Target, the Activator of Hsp90 ATPase homologue 1/2-like C-terminal domain-containing protein from Actinomadura: MSGARHRLTGRLTVALPSGEAFPLFTAQGERRWVPHWEPSFPAPVADDAEPGTVFQTPDRDHGQTTTWIVVDATPGRRIRYARVTPGVSAGTVSVVLEQAGDHSNVTVTYELTALSDDGAAHLRRFADGYPAFLTGWQDAISQALHAETLDNDGQGPTA

Starting design, an 86-residue minibinder: SRLYDAAVEFLENHPDAEILKKLLGERSFRLLARNKEKPDEVPEDFMVRVDGDEPKGVWIGGDYFPAEDIDEDDVVDLLREELDLD

Folding the sequences together gives this model.
């Protein structure tokens, strides 16, 4: 039960070439589309995709802070994070982009190990809903990109 | 969707609840909500996965429930518990 490990992979599409889509998956870029995303950087950051970058986010479900570390990045193609929520789970999140014309096929892999019985129960439910979780990502990204297009067109030079 | 509509109705009519944002996407209907007495708490990101207007599943409290396993009363009960609402 404790120490259960899950490897969850799925795909979504983004209506941007991979070089333009890649920033959506950096810590600061996720502010554009994740409904409530508040990364906190303990040290000043010039490039939030640089390997070694550390940031933290609050975790609603467990009252904990999740710590993230960028462990590998190839801008325009991939980024991989390690993440730890103490007493709950730890592992990696990988995002790989493949350009398909003017769109990107994005593969997202969560590989998490539970650190407690509560963490293991959470991971089982997360695993059950992983395709729906990624459907939510795709819709949120699409909405953000659409809103940005309307803002640019509707705002004109005064924006 | 009947599950999303039930959530909205409950939250809009509860004096201690507030909806911060509604997001109606192609395949998902979402809202952010919070207990007004807990303004520093990370809001609940409630999502219904949809096919047209038909609910396929629900995300509440970081857990996923297929639509065949959850009804409107269950959604309301879970939101009440998640947001600590009377």
């Amino acid at each position: 039960m404790s120490g259960a490990r899950h490897r969850l992979t799925g795909r979504l599409t983004v209506a941007l070439p991979s070089g333009e889509a890649f920033p959506l998956f950096t810590a600061q870029g996720e502010r554009r589309w994740v409904p409530h995303w508040e990364p906190s950087f303990p040290a000043p950051v010039a490039d939030d995709a640089e390997p070694g970058t550390v940031f933290q986010t609050p975790d609603r479900d467990h009252g904990q802070t999740t710590t993230w570390i960028v462990v590998d990045a190839t801008p325009g193609r991939r980024i991989r994070y390690a993440r730890v929520t103490p007493g709950v789970s730890a592992g990696t999140v990988s995002v790989v982009l493949e350009q398909a014309g003017d769109h990107s096929n994005v593969t997202v892999t969560y590989e998490l190990t539970a650190l407690s019985d509560d963490g293991a129960a959470h991971l089982r439910r997360f695993a059950d809903g992983y395709p729906a979780f990624l459907t939510g990502w795709q819709d949120a990204i699409s909405q953000a990109l659409h809103a940005e297009t309307l803002d640019n067109d509707g705002q004109g030079p005064t924006a | 969707s009947r599950l999303y509509d039930a959530a909205v109705e409950f939250l809009e009519n509860h004096p201690d609840a507030e909806i911060l944002k509604k997001l109606l996407g192609e395949r998902s209907f979402r809202l952010l909500a919070r207990n007004k007495e807990k303004p520093d708490e990370v809001p609940e990101d409630f999502m219904v996965r949809v096919d047209g207007d038909e609910p396929k599943g629900v995300w509440i409290g970081g857990d996923y429930f297929p639509a065949e396993d959850i009804d409107e009363d269950d959604v309301v009960d879970l939101l009440r518990e998640e947001l600590d609402l009377d």

The site has two parts. A helical surface of the target, from His122 to Gln143, meets the binder's strands, while target Pro35, His36 and the stretch around Arg60 form a patch made mostly of loops. Every structure here is a model, and each swap's effect on binding is computed, not measured. Swaps always refer to the binder, and each candidate is compared with the working design, the best so far.

## Candidate 1: position 30

Arg30→Met is predicted to bind far more weakly. The arginine lies against target Pro35 and hydrogen-bonds to the backbone of target Gly136. Methionine cannot donate that bond, which may be why the model finds no reliable placement for this candidate.

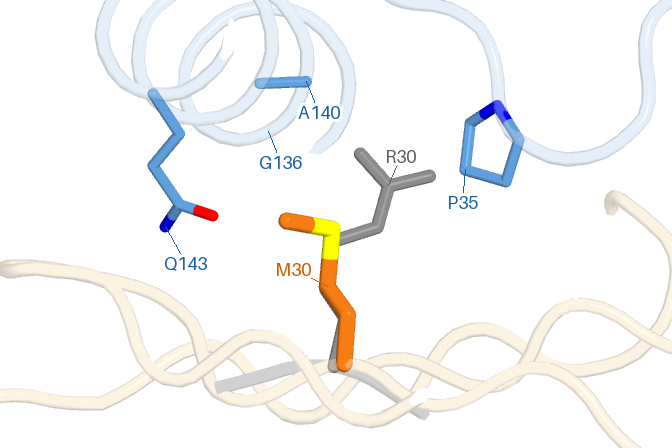
Arg30→Met near target Pro35 and Gly136, with the old side chain gray, the new one orange and target residues blue. Throughout, dashed lines are the polar contacts of just the one model drawn; the text follows the consensus of the predictions, so the two can differ.

## Candidate 2: position 27

Arg27→Tyr is a better predicted binder and becomes the working design. Tyrosine keeps the contact with target Thr135 and the backbone hydrogen bond to target Asp139, and now also rests against that aspartate. The extra packing plausibly explains the gain.

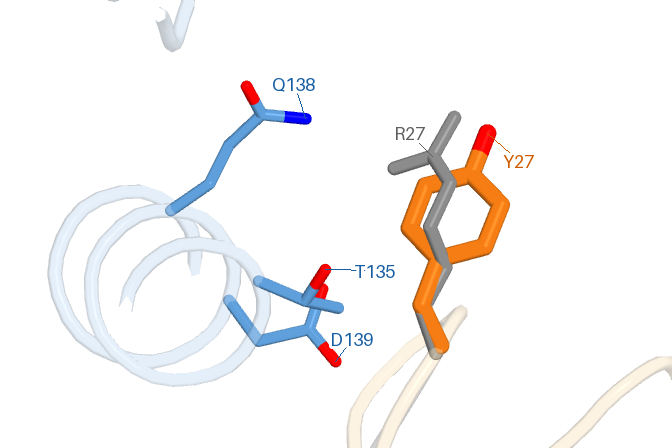
Arg27→Tyr beside target Thr135, Gln138 and Asp139.

## Candidate 3: positions 23, 34 and 82

Leu23→Phe + Arg34→Pro + Glu82→Asp ranks far worse, with no convincing docking. Binder Leu23 normally touches target Pro35 and Gln143, and binder Glu82 forms a salt bridge with target Arg60. Binder Arg34 has no steady target partner, but proline could distort its strand. Any of the three might be responsible.

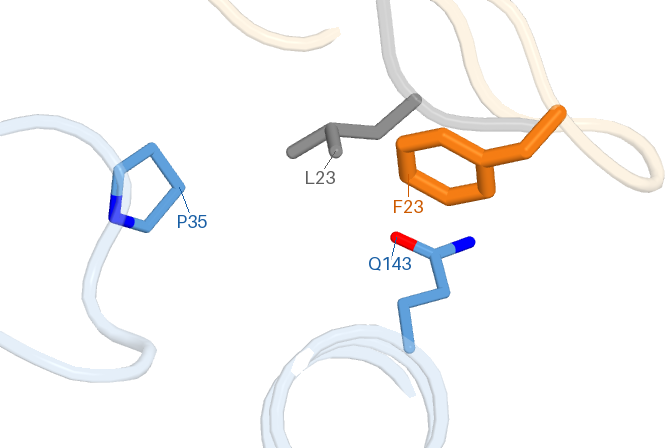
Leu23→Phe, overlaid on the working design's pose, near target Pro35 and Gln143.

## Candidate 4: positions 20, 24 and 44

Leu20→Val + Leu24→Pro + Glu44→Leu ranks about the same and is not kept. Binder position 20 makes no steady contact either way, position 24 loses its backbone hydrogen bond to target Gln143, and position 44 trades a salt bridge with target Arg60 for packing. Binder Glu82 also loses its salt bridge and packing with that arginine, while binder Met47 reaches target Gly136. Gains and losses may cancel.

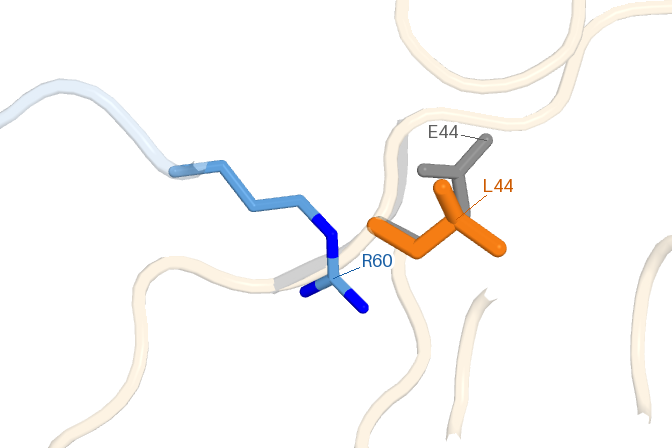
Glu44→Leu beside target Arg60.

## Candidate 5: positions 32, 49 and 82

Leu32→Arg + Arg49→Lys + Glu82→Asp is predicted to destabilize the complex severely, leaving no dependable pose. The original residues contact target Pro35, Ala132 and Arg60, respectively. A charge against the nonpolar proline ring could be costly, as could a shorter reach toward the arginine, but this candidate cannot separate the effects.

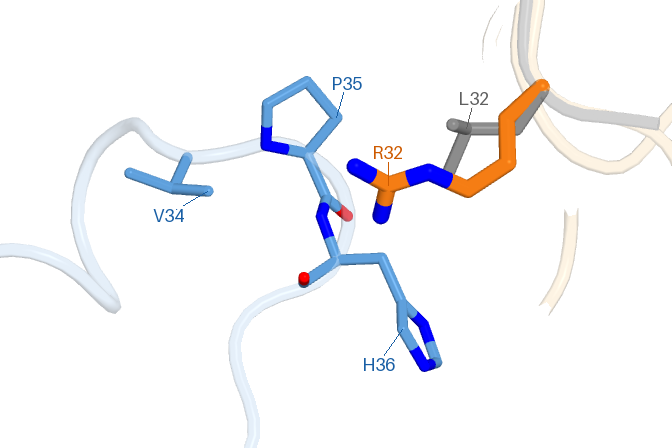
Leu32→Arg, overlaid on the working design's pose, near target Val34, Pro35 and His36.

## Candidate 6: glutamate at 62

Gly62→Glu makes a much poorer predicted binder. This loop glycine only grazes target Arg125 and Phe126, so its contacts do not explain why the candidate cannot be placed with confidence.

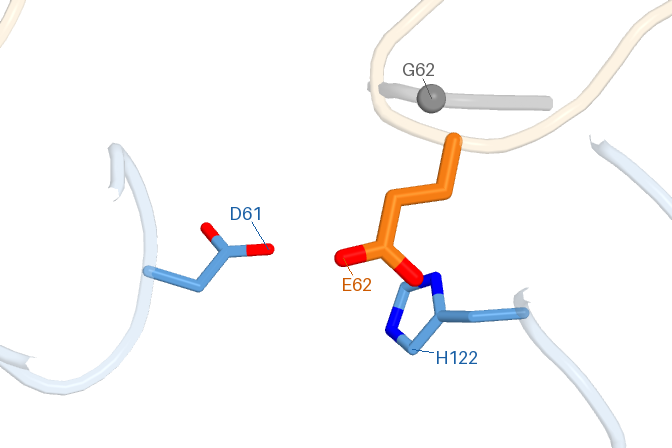
Gly62→Glu, overlaid on the working design's pose, near target Asp61 and His122.

## Candidate 7: asparagine at 62

Gly62→Asn is predicted to bind far worse, again without a settled pose. Asparagine is neutral, so negative charge alone is unlikely to account for both results.

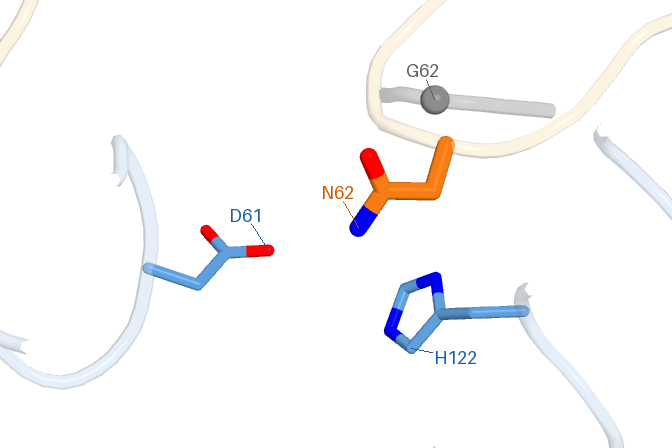
Gly62→Asn, overlaid on the working design's pose, near target Asp61 and His122.

## Candidate 8: serine at 62

Gly62→Ser leaves predicted binding essentially unchanged, and glycine stays. Serine hydrogen-bonds to target His122, so the loop can accept a side chain, though this bond brings no evident benefit.

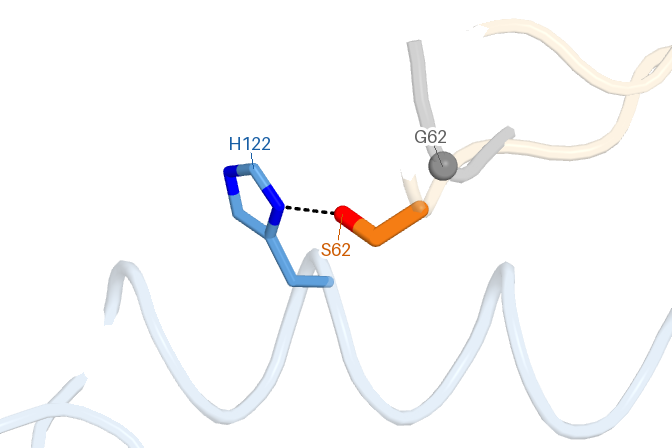
Gly62→Ser beside target His122.

## Candidate 9: position 42

Val42→Pro ranks far worse. Valine nestles among target His36, Pro58 and Arg60, and its backbone hydrogen-bonds to the arginine. With proline the docking becomes uncertain, perhaps because its rigid ring fits this patch less well.

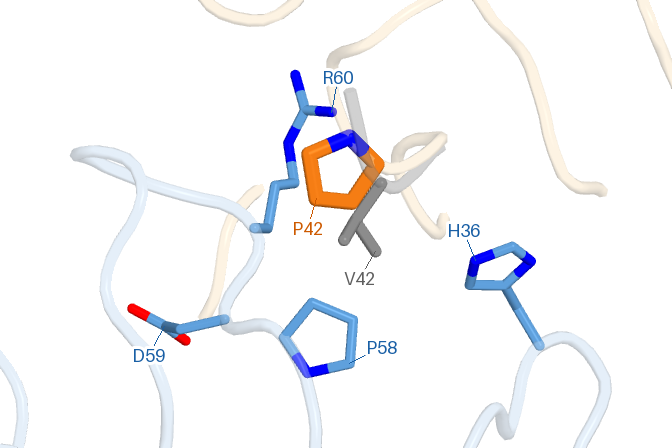
Val42→Pro, overlaid on the working design's pose, among target His36, Pro58 and Arg60.

## Candidate 10: lysine at 49

With Arg49→Lys, the design is predicted to bind much more weakly and has no trustworthy pose. The arginine leans on target Ala132 without forming a salt bridge, and lysine keeps the charge, so the cause is unclear. This swap alone could have sunk candidate 5.

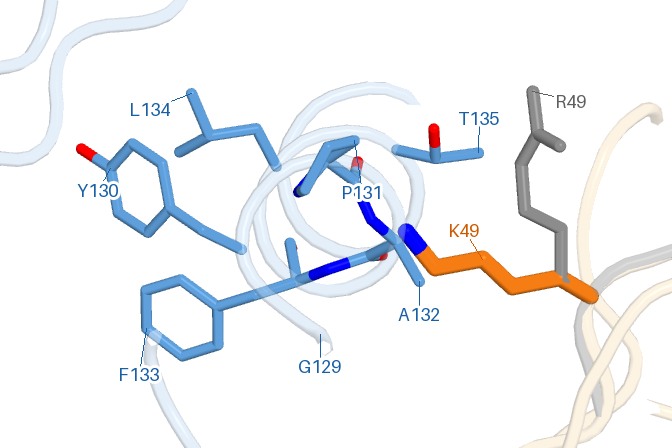
Arg49→Lys, overlaid on the working design's pose, along the target helix around Ala132.

## Candidate 11: positions 26, 47 and 59

Glu26→Lys + Met47→Arg + Trp59→Gln is a far poorer predicted binder, with no credible placement. Binder Glu26 bonds through its backbone to target Asp139, binder Met47 covers target Ala132, and binder Trp59 lies on target Phe126, Gly129 and Phe133. Losing two hydrophobic side chains from this surface may hurt, though no swap is isolated.

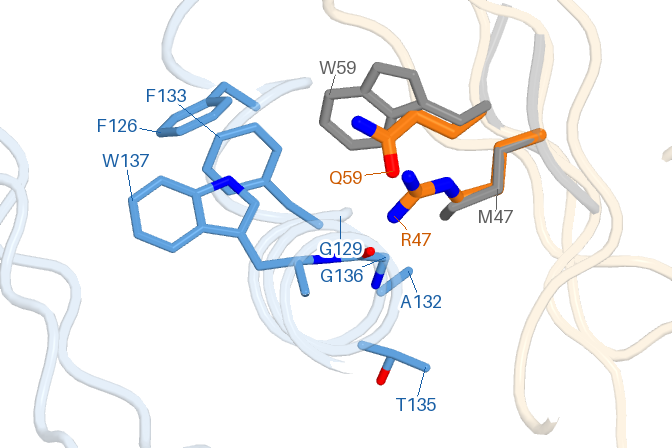
Met47→Arg + Trp59→Gln, overlaid on the working design's pose, near target Phe126, Ala132 and Phe133.

## Candidate 12: position 45

Asp45→Pro is predicted to destabilize the complex greatly, and no clear pose emerges. The aspartate merely brushes target Pro35, so the likelier cause is within the binder: proline lacks the amide hydrogen that strands use to pair.

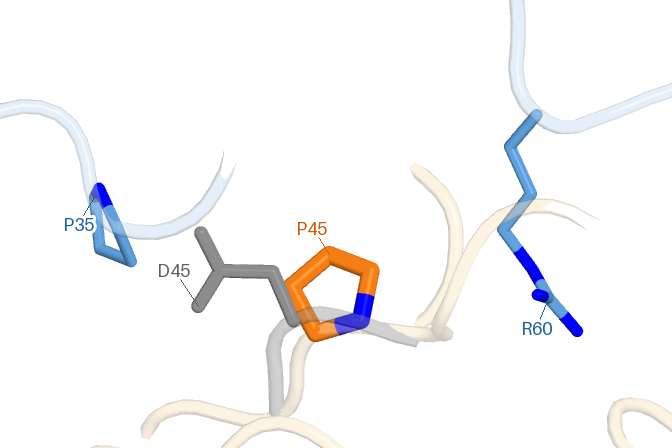
Asp45→Pro, overlaid on the working design's pose, near target Pro35 and Arg60.

## Candidate 13: valine at 49

Arg49→Val is predicted to bind more tightly and joins Tyr27 in the working design. Valine keeps the contact with target Ala132, and binder Met47 now also meets target Gly136. A compact, strand-favoring hydrophobe probably suits the alanine's methyl group better than a long, charged arginine or lysine.

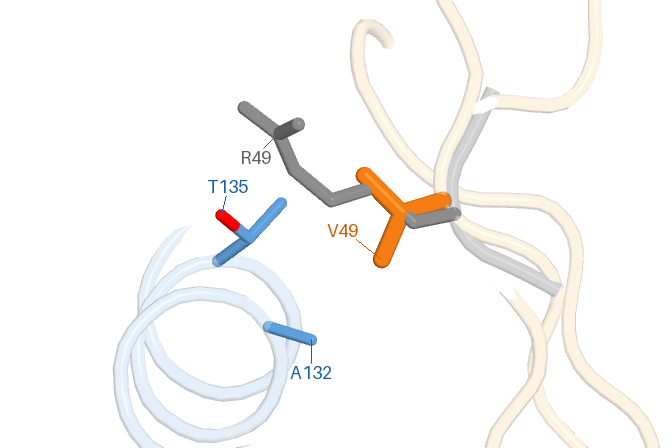
Arg49→Val beside target Ala132 and Thr135.

## Candidate 14: positions 24, 42 and 59

Leu24→Pro + Val42→Pro + Trp59→Arg ranks far worse. Both prolines retain their backbone hydrogen bonds, but position 42 loses target His36, and position 59 leaves target Phe126 and Gly129 to skim Phe133. Binder Leu23, Met47 and Tyr64 also lose packing with target Gln143, Gly136 and Asp128, respectively. Val42→Pro is a natural suspect, having fared badly alone.

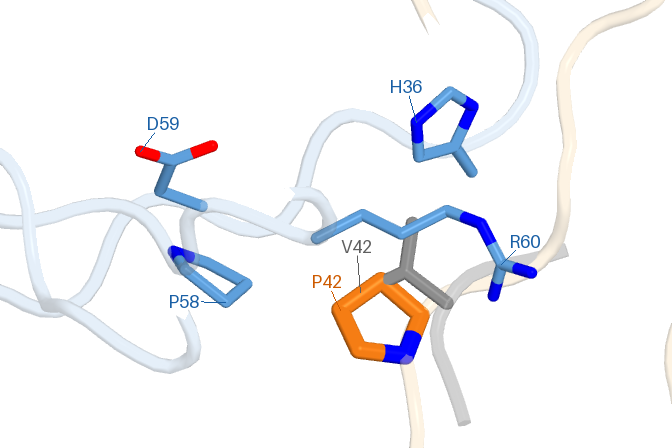
Val42→Pro among target His36, Pro58 and Arg60.

## Candidate 15: positions 27, 44 and 59

Tyr27→Arg + Glu44→Leu + Trp59→Arg is predicted to bind better, and all three swaps are carried forward. The restored binder Arg27 gives up packing on target Asp139 but keeps the backbone bond. Binder Leu44 lies along target Arg60 in place of a salt bridge, and binder Arg59 rests on target Phe133 instead of Phe126 and Gly129. Binder Val42 loses touch with target His36.

An arginine's aliphatic stem can pack with leucine, and its charged head can favor an aromatic ring, so either new contact may help. Neither can be credited alone.

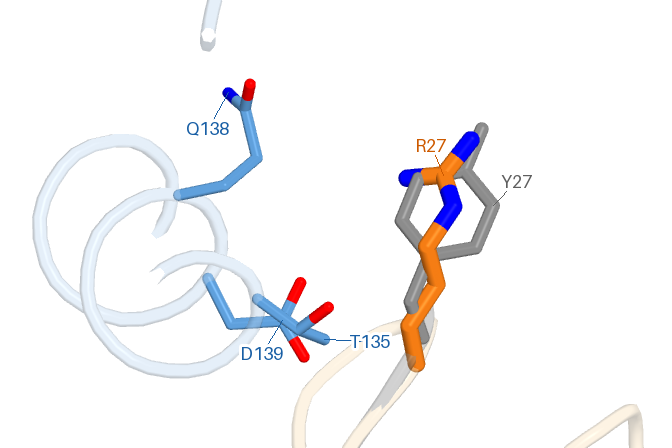
Tyr27→Arg beside target Thr135, Gln138 and Asp139.

## Candidate 16: position 28

Ser28→Lys gives a much poorer predicted binder that cannot be docked reliably. Serine holds target Asp139 through both backbone and side chain. Despite its complementary charge, lysine is probably too long to reproduce that close geometry.

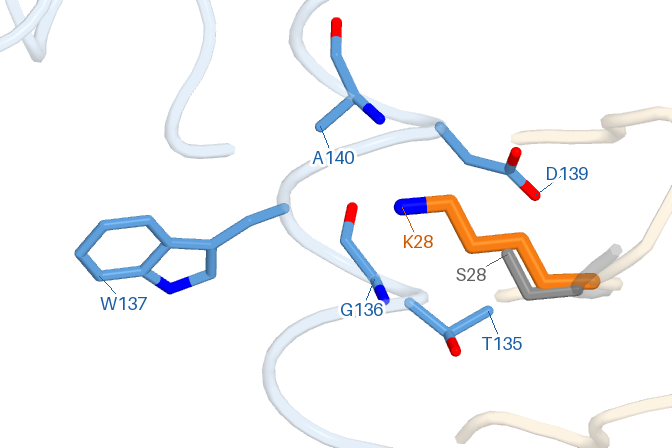
Ser28→Lys, overlaid on the working design's pose, near target Gly136, Asp139 and Ala140.

## Candidate 17: methionine at 62

Gly62→Met ranks level with the working design and is not adopted. Methionine settles against target Phe126, which glycine only grazes, and binder Leu32 picks up target His36. Bulk alone thus seems a poor explanation for the glutamate and asparagine results, although the surrounding design has since changed.

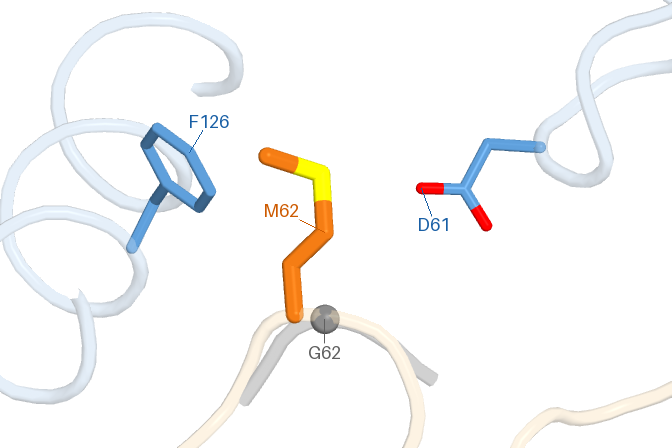
Gly62→Met near target Asp61 and Phe126.

## Candidate 18: position 41

Glu41→Asp makes little difference to predicted binding, so glutamate remains. The shorter side chain loses both packing and a salt bridge with target Arg60, suggesting that this pairing contributes little.

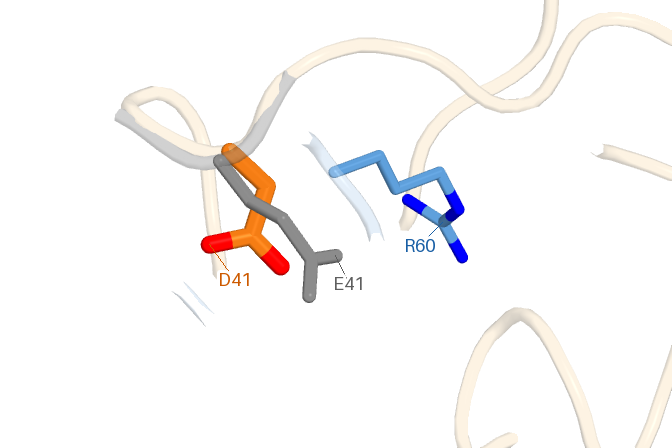
Glu41→Asp near target Arg60.

## The resulting design

Candidate 15 is the best overall. It differs from the start by Glu44→Leu + Arg49→Val + Trp59→Arg, ranks far better, and has a confidently modelled interface.

Its sequence: SRLYDAAVEFLENHPDAEILKKLLGERSFRLLARNKEKPDEVPLDFMVVVDGDEPKGVRIGGDYFPAEDIDEDDVVDLLREELDLD

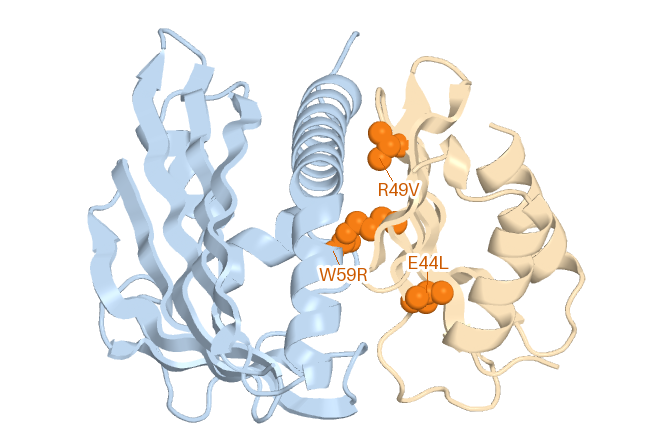
The final complex, with the target pale blue, the binder pale orange, and binder Leu44, Val49 and Arg59 as orange spheres.

Along the target helix, the predictions favor precise hydrogen bonding: a small serine at binder position 28 for target Asp139, supported by the backbone of binder residues 26 to 28, and arginine at 30 for the backbone of target Gly136. Around target Ala132 they favor nonpolar packing, with binder Val49 beside the retained Met47. At target Arg60 they favor binder Val42, while the salt bridges from binder positions 41 and 44 appear dispensable. Binder Leu44 and Arg59, facing target Arg60 and Phe133, are supported only as part of a combined change.

The predictions argue against proline at binder positions 42 and 45, lysine at 28 and 49, methionine at 30, and glutamate or asparagine at 62, where glycine, serine and methionine are tolerated.